# Side-chain edits in a minibinder against an IS110-like transposase protein

A tyrosine on a β-strand marks the binding site, among strands that also carry two glycines and several hydrophobic side chains. The target is the transposase IS110-like N-terminal domain-containing protein from Ktedonobacterales, and the binder is a 65-residue miniprotein that meets it with two helices.

Target sequence: MLLSESVYLGIDIGKNKHVAGFLSKTLLERHGRFEACATLLFENSREGFRRLVERLREMAPLEHYFILLERTGHYHRPLMQYLQDLDLPV

Starting binder sequence: MSEAERQRRLRFYRFFYRILKRLRKRALRFLARNGWDHPAGAAFLKNIEELMEKNQAIIKELEAM

Predicted structure:
């Protein structure tokens, strides 16, 4: 299923794992049904980042995403670099 | 719904409200630099504010449960 609207991606940064949360107008309207699929836990590793991007492409074209990292400390840098290398604005 | 699920949803929507507030700040900064009538900037700001309103409504609903 591909969303045709803007998707807002907020990422809660952890040491070993991160949590991605997805929000759009459609997801908000369906908050009771889509909350279980509105988050993704992924590892702070190249493999985890690949899985994040795979999930992003499944939901919407990459150009529809607005990405914001909620920083604590320095653990966000590998993810930020990975996304920037894909020309995703962070 | 269980109290644990209610708290998980509150945590998620409160987190996302903070994300939306920061995006709104970026949009306001962009409009200040590029003109308040910039069409793409104004549309983005309107979308963010609409999402913030809906997000806050969900938070208030969960808080009242």
């Amino acid at each position: 299923m591909l969303l045709s609207e803007s998707v807002y991606l907020g990422i809660d940064i952890g040491k070993n794992k991160h949590v991605a949360g997805f929000l759009s107008k459609t997801l908000l309207e369906r908050h009771g049904r889509f909350e279980a699929c509105a988050t993704l836990l992924f590892e702070n590793s190249r493999e985890g980042f690949r899985r994040l991007v795979e999930r992003l492409r499944e939901m919407a074209p990459l150009e529809h995403y607005f990405i914001l990292l909620e920083r604590t400390g320095h653990y966000h840098r590998p993810l930020m670099q990975y996304l920037q290398d894909l020309d995703l604005p962070v | 719904m269980s109290e644990a699920e209610r708290q998980r949803r509150l945590r998620f929507y409160r987190f996302f409200y903070r994300i939306l507030k920061r995006l709104r700040k970026r949009a306001l900064r962009f409009l200040a630099r590029n003109g308040w009538d910039h069409p793409a900037g104004a549309a983005f700001l309107k979308n963010i504010e609409e999402l913030m309103e809906k997000n806050q409504a969900i938070i208030k609903e969960l808080e009242a449960m």

Binder helix 1 crosses target Gly10, Gly21 and Leu68, while helix 2 lies against target Tyr8 and the helix bearing Lys25 and Leu28. All structures and changes in binding described here are predictions rather than measurements. Each trial edits the parent sequence, meaning the best binder so far, and is compared with it.

## 1. R9S

R9S is computed to be neutral and is not retained. In helix 1, binder Arg9 forms a salt bridge with target Glu35, whereas the short serine finds no lasting partner. That charge pair appears to contribute little.

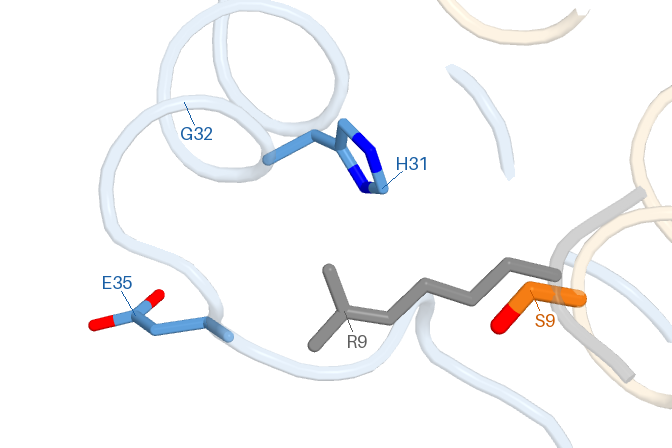
R9S near target His31, Gly32 and Glu35, with the old side chain gray, the new one orange and target residues blue. In every panel, a dashed line is a polar contact in that particular model; a bond that most other predictions lack is treated as absent in the text.

## 2. F15H

F15H is computed to be unfavorable. Binder Phe15, in helix 1, lies across target Gly10, Ile11, Asp12 and Glu70. The histidine variant cannot be placed reliably, but a smaller, more polar ring plausibly covers this patch less well.

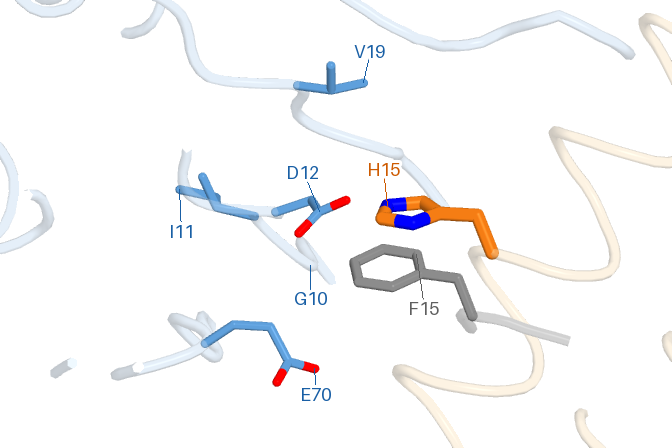
F15H beside target Gly10, Ile11, Asp12 and Glu70.

## 3. R26Y

The computed effect of R26Y is unfavorable. Binder Arg26, in helix 1, only grazes target Ile67, Leu68 and Val90, and the tyrosine variant has no dependable bound model. The contacts do not explain the loss.

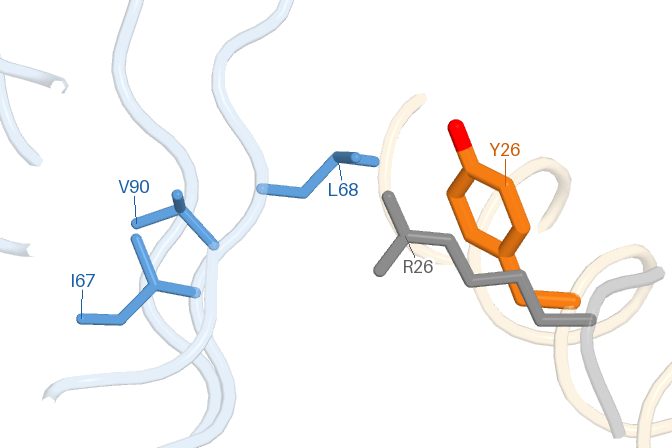
R26Y near target Ile67, Leu68 and Val90.

## 4. E50A

E50A is computed to make little difference, so the parent sequence stands. Alanine removes a salt bridge from helix 2 to target Lys25, and binder Leu51 also loses that lysine. Both contacts seem dispensable here.

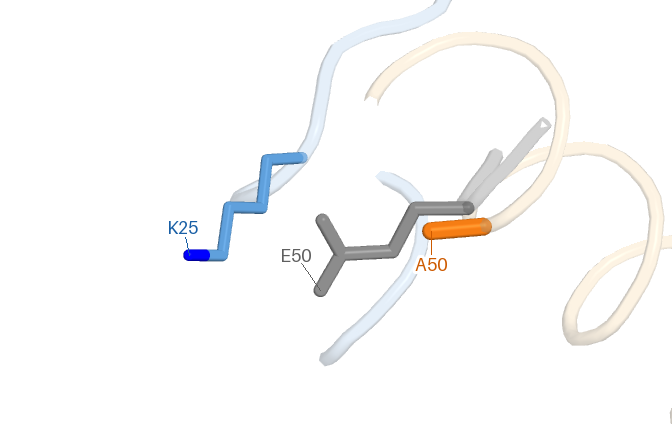
E50A opposite target Lys25.

## 5. F16M

F16M is computed to be strongly favorable and enters the parent sequence. In helix 1, binder Phe16 touches target Tyr8, Leu9, Gly10, Gly21, Phe22 and Leu23; methionine keeps only Gly21 and Leu23. The binder's own Leu23 now reaches target Leu68, although binder Tyr13 and Glu50 lose target His31 and Lys25, respectively.

A flexible hydrophobic chain may let the helix settle where the rigid ring crowded it. Touching more residues need not mean fitting better.

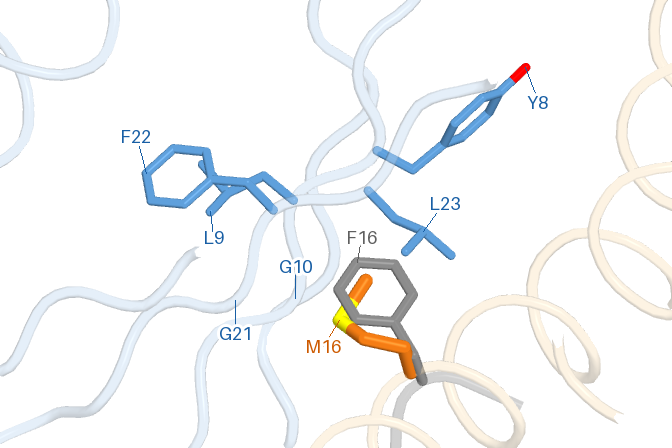
F16M among target Tyr8, Gly10, Gly21 and Leu23.

## 6. R9I/F15Y

Together, R9I/F15Y is computed to be strongly unfavorable. Binder Arg9, now only brushing the target, gives way to an isoleucine against target Phe34 and Cys37. Binder Tyr15 hydrogen-bonds to the backbone of target Ile11 but loses phenylalanine's packing against Ile11 and Asp12. The hydroxyl may shift the ring, though neither edit is isolated.

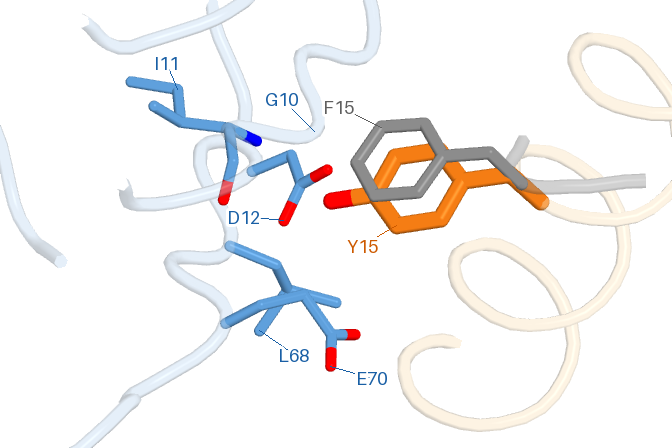
F15Y beside target Gly10, Ile11, Asp12 and Glu70.

## 7. I19L

I19L is computed to be strongly unfavorable. At this helix 1 position both isomers contact target Gly10 and Leu68, and binder Met16 gains contact with Gly10, so the contacts offer no clear cause. Moving the branch point outward may spoil a close fit.

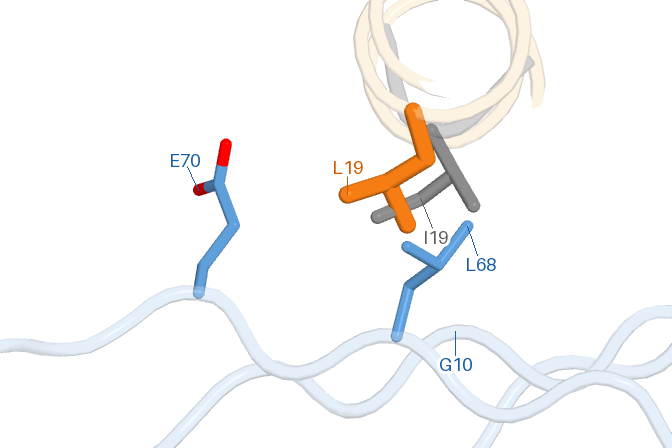
I19L against target Gly10 and Leu68.

## 8. I19W/N47L

The pair I19W/N47L is computed to be strongly unfavorable. In the parent sequence, Ile19 sits on target Gly10 and Leu68, while Asn47 in helix 2 skims target Tyr8. The variant's placement is uncertain. Tryptophan is plausibly too bulky, but either edit could contribute.

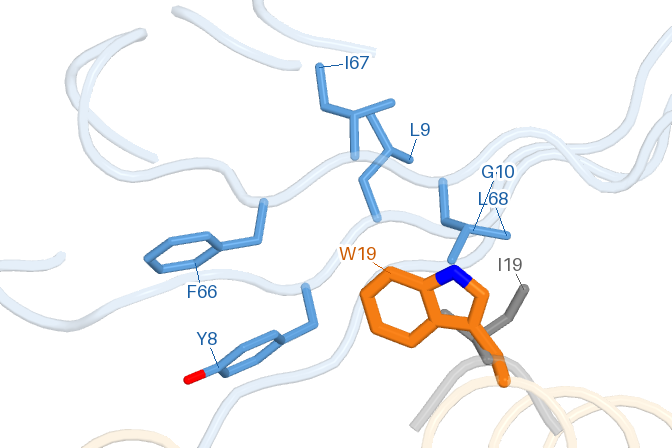
I19W laid onto the earlier design's pose, near target Tyr8, Gly10 and Leu68.

## 9. I19V/I48E

I19V/I48E is computed to be favorable, and both edits are carried forward. Binder Val19 keeps target Gly10 and Leu68, and Glu48 in helix 2 still rests on target Tyr8. Elsewhere, binder Arg22 gains a salt bridge to target Glu70, binder Leu23 reaches target Phe66, and binder Arg26 hydrogen-bonds to the backbone of target Ile67.

Valine keeps isoleucine's β-branch with less bulk and may seat helix 1 more closely, although the credit cannot be divided between the edits.

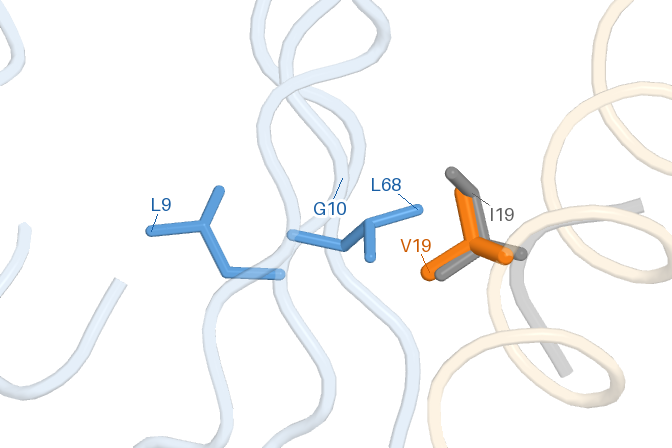
I19V against target Leu9, Gly10 and Leu68.

## 10. Y13S/M16Q

The computed effect of Y13S/M16Q is strongly unfavorable. In helix 1, binder Tyr13 packs against and hydrogen-bonds to target His31, while binder Met16 covers target Gly21 and Leu23. No reliable complex emerges for the variant. Losing the ring, burying a polar amide, or both could be responsible.

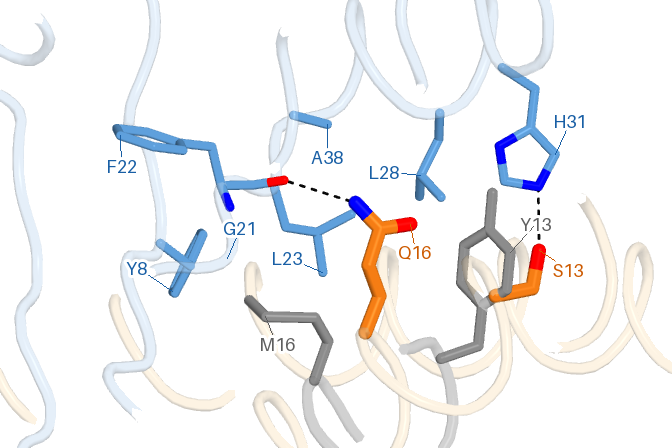
Y13S/M16Q near target Gly21, Leu23 and His31.

## 11. F15R/I58K

F15R/I58K is computed to be strongly unfavorable. Binder Arg15 gives up the patch around target Gly10, and binder Arg18 loses its salt bridge to target Glu70. In helix 2, position 58 trades target Leu28 for packing and a hydrogen bond with target His31. Every variant replacing binder Phe15 has fared worse, suggesting a need for a nonpolar ring, though I58K may share the cost.

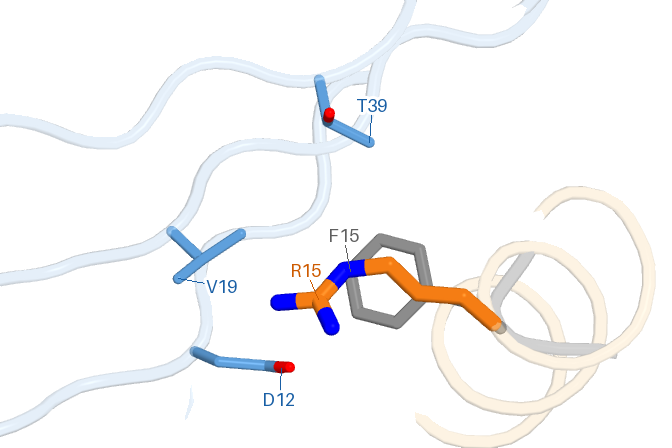
F15R near target Asp12, Val19 and Thr39, with the old binder laid onto the new pose.

## 12. R9H

R9H is computed to be neutral and is not kept. Like arginine in the parent sequence, histidine touches target Cys37. It adds a hydrogen bond to the backbone of target Glu35, as binder Tyr13 does to that of target His31. As with serine, position 9 appears tolerant, perhaps because it faces an adaptable loop.

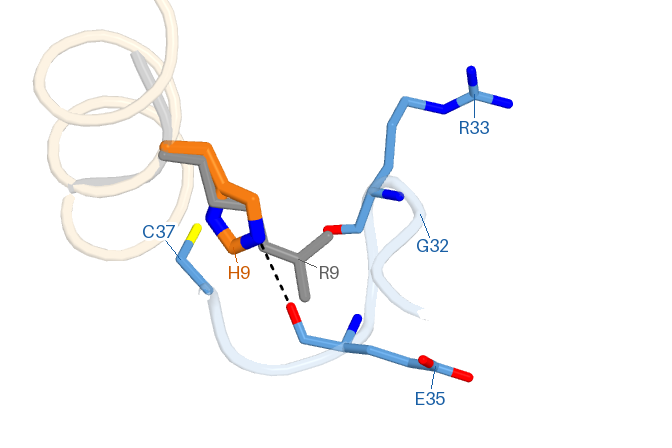
R9H beside target Glu35 and Cys37.

## 13. L20F/F44I

L20F/F44I is computed to change little, leaving the parent sequence in place. In helix 1, Phe20 keeps leucine's contact with target Tyr8 and adds target Leu23. In helix 2, Ile44 holds target Phe66 but loses Tyr8, while binder Leu23 loses Phe66. Gains and losses may cancel, or both edits may be mild.

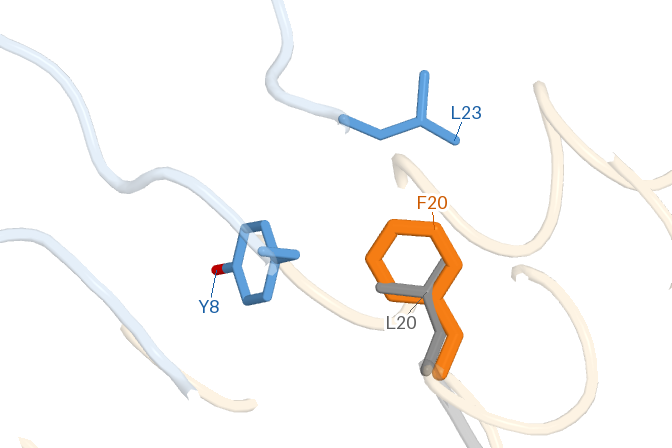
L20F beside target Tyr8 and Leu23.

## 14. L23A

L23A is computed to be strongly unfavorable. Binder Leu23, in helix 1, spans target Tyr8, Phe66 and Leu68, and alanine falls short of Leu68. Hydrogen bonds from binder Arg26 to the target Ile67 backbone and from binder Asn47 to target Tyr8 also disappear. The methyl group probably leaves a hydrophobic space underfilled.

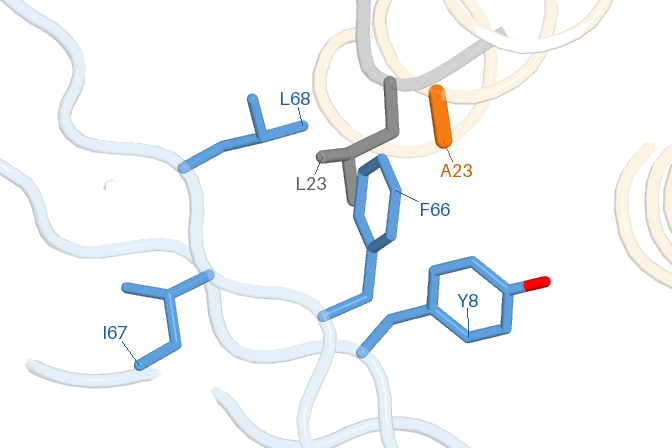
L23A among target Tyr8, Phe66 and Leu68.

## 15. R18N/L23I

The computed effect of R18N/L23I is neutral, and neither edit is retained. In helix 1, Asn18 replaces the salt bridge to target Glu70 with a hydrogen bond, while Ile23 preserves leucine's contacts. An uncharged polar partner seems adequate for Glu70 in this combination.

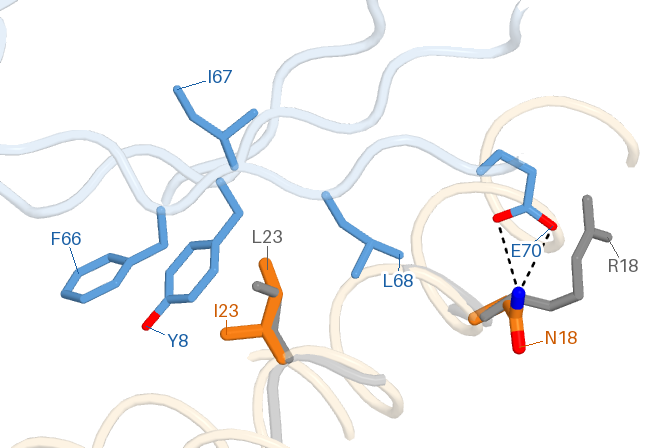
R18N/L23I near target Tyr8, Phe66, Leu68 and Glu70.

## 16. F12L/E48W

F12L/E48W is computed to be unfavorable. In helix 1, Leu12 keeps target Cys37 and Thr39 but lacks phenylalanine's reach to target Gly21 and Leu23. Binder Trp48, despite its size, hardly meets target Tyr8, on which glutamate rested. New binder contacts with target Phe34 apparently fail to compensate, and either edit may be at fault.

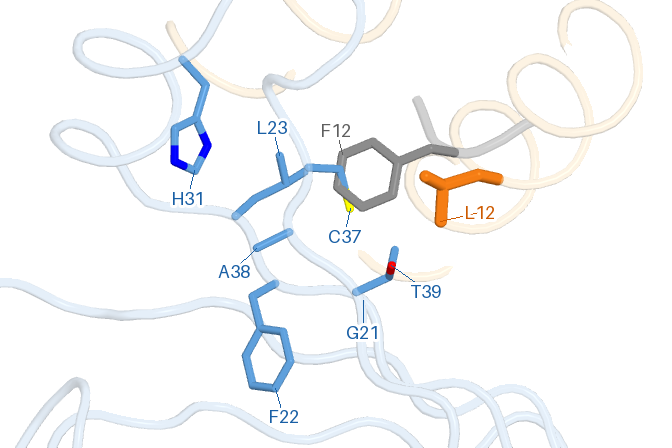
F12L among target Gly21, Leu23, Cys37 and Thr39.

## 17. N47L

On its own, N47L is computed to be unfavorable. Binder Asn47 now hydrogen-bonds to target Tyr8 and Lys25, whereas leucine can only lean on Tyr8. Binder Glu50 and Leu51 also lose target Lys25 and Ser24, respectively. This part of the site seems to prefer a polar partner.

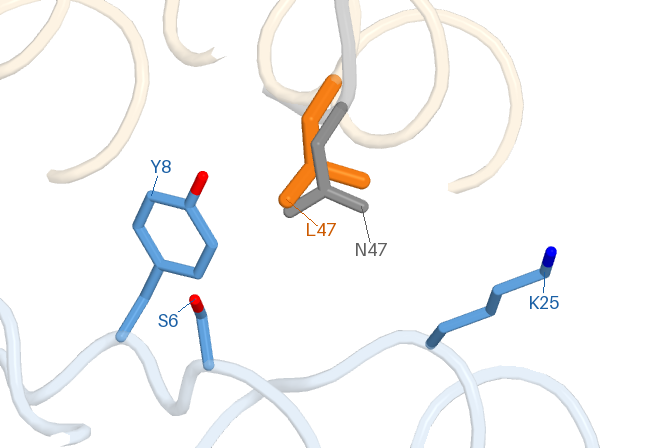
N47L near target Ser6, Tyr8 and Lys25.

## 18. L23I

L23I alone is computed to be neutral and is not adopted. Both side chains contact target Tyr8, Phe66 and Leu68. Given the alanine result, hydrophobic volume appears to matter more than branching here, in contrast to binder position 19.

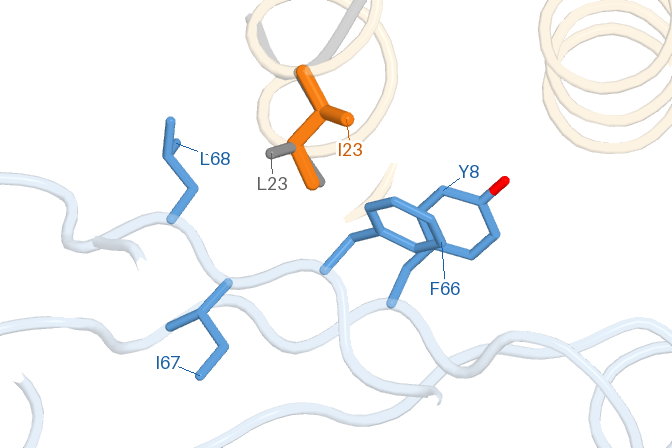
L23I among target Tyr8, Phe66 and Leu68.

## 19. F44N

F44N is computed to be favorable and joins the parent sequence. Binder Phe44 lies against target Tyr8 and Phe66; asparagine keeps Phe66 and hydrogen-bonds to Tyr8, while binder Asn47 gains packing against that tyrosine. A small amide may complement the tyrosine in a way that phenylalanine and isoleucine cannot.

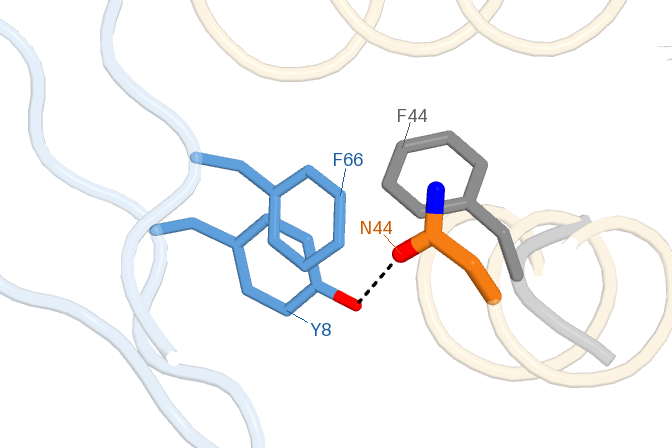
F44N beside target Tyr8 and Phe66.

## The final design

The best design carries F16M/I19V/F44N/I48E. Together these edits are computed to be strongly favorable relative to the start, and the interface is predicted with confidence.

Final binder sequence: MSEAERQRRLRFYRFMYRVLKRLRKRALRFLARNGWDHPAGAANLKNEEELMEKNQAIIKELEAM

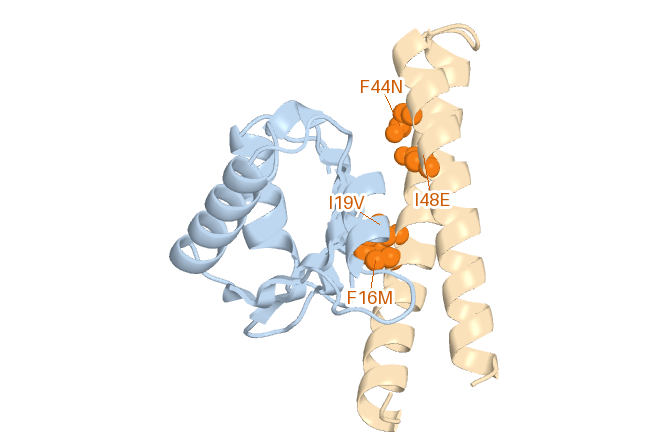
The final complex, with the target pale blue, the binder pale orange and side chains that differ from the start as orange spheres.

## What the target wants from a binder

The predictions favor a closely fitted hydrophobic face on helix 1, carried by positions 15, 16, 19 and 23. They prefer phenylalanine at 15 over target Gly10 to Asp12, and flexible methionine at 16 against target Gly21 and Leu23. Position 19 suits a compact β-branched residue, and position 23 either leucine or isoleucine, long enough to reach target Leu68.

On helix 2, they favor hydrogen-bonding partners for target Tyr8, supplied by asparagines at 44 and 47. Support for binder Phe12, Tyr13, Val19 and Glu48 comes only from paired edits, and the salt bridges from binder positions 9, 18 and 50 appear replaceable.

The predictions argue against polar or charged residues at binder position 15, phenylalanine and probably glutamine at 16, leucine and probably tryptophan at 19, alanine at 23, tyrosine at 26 and leucine at 47. Throughout, they favor matching shape and polarity over simply adding contacts.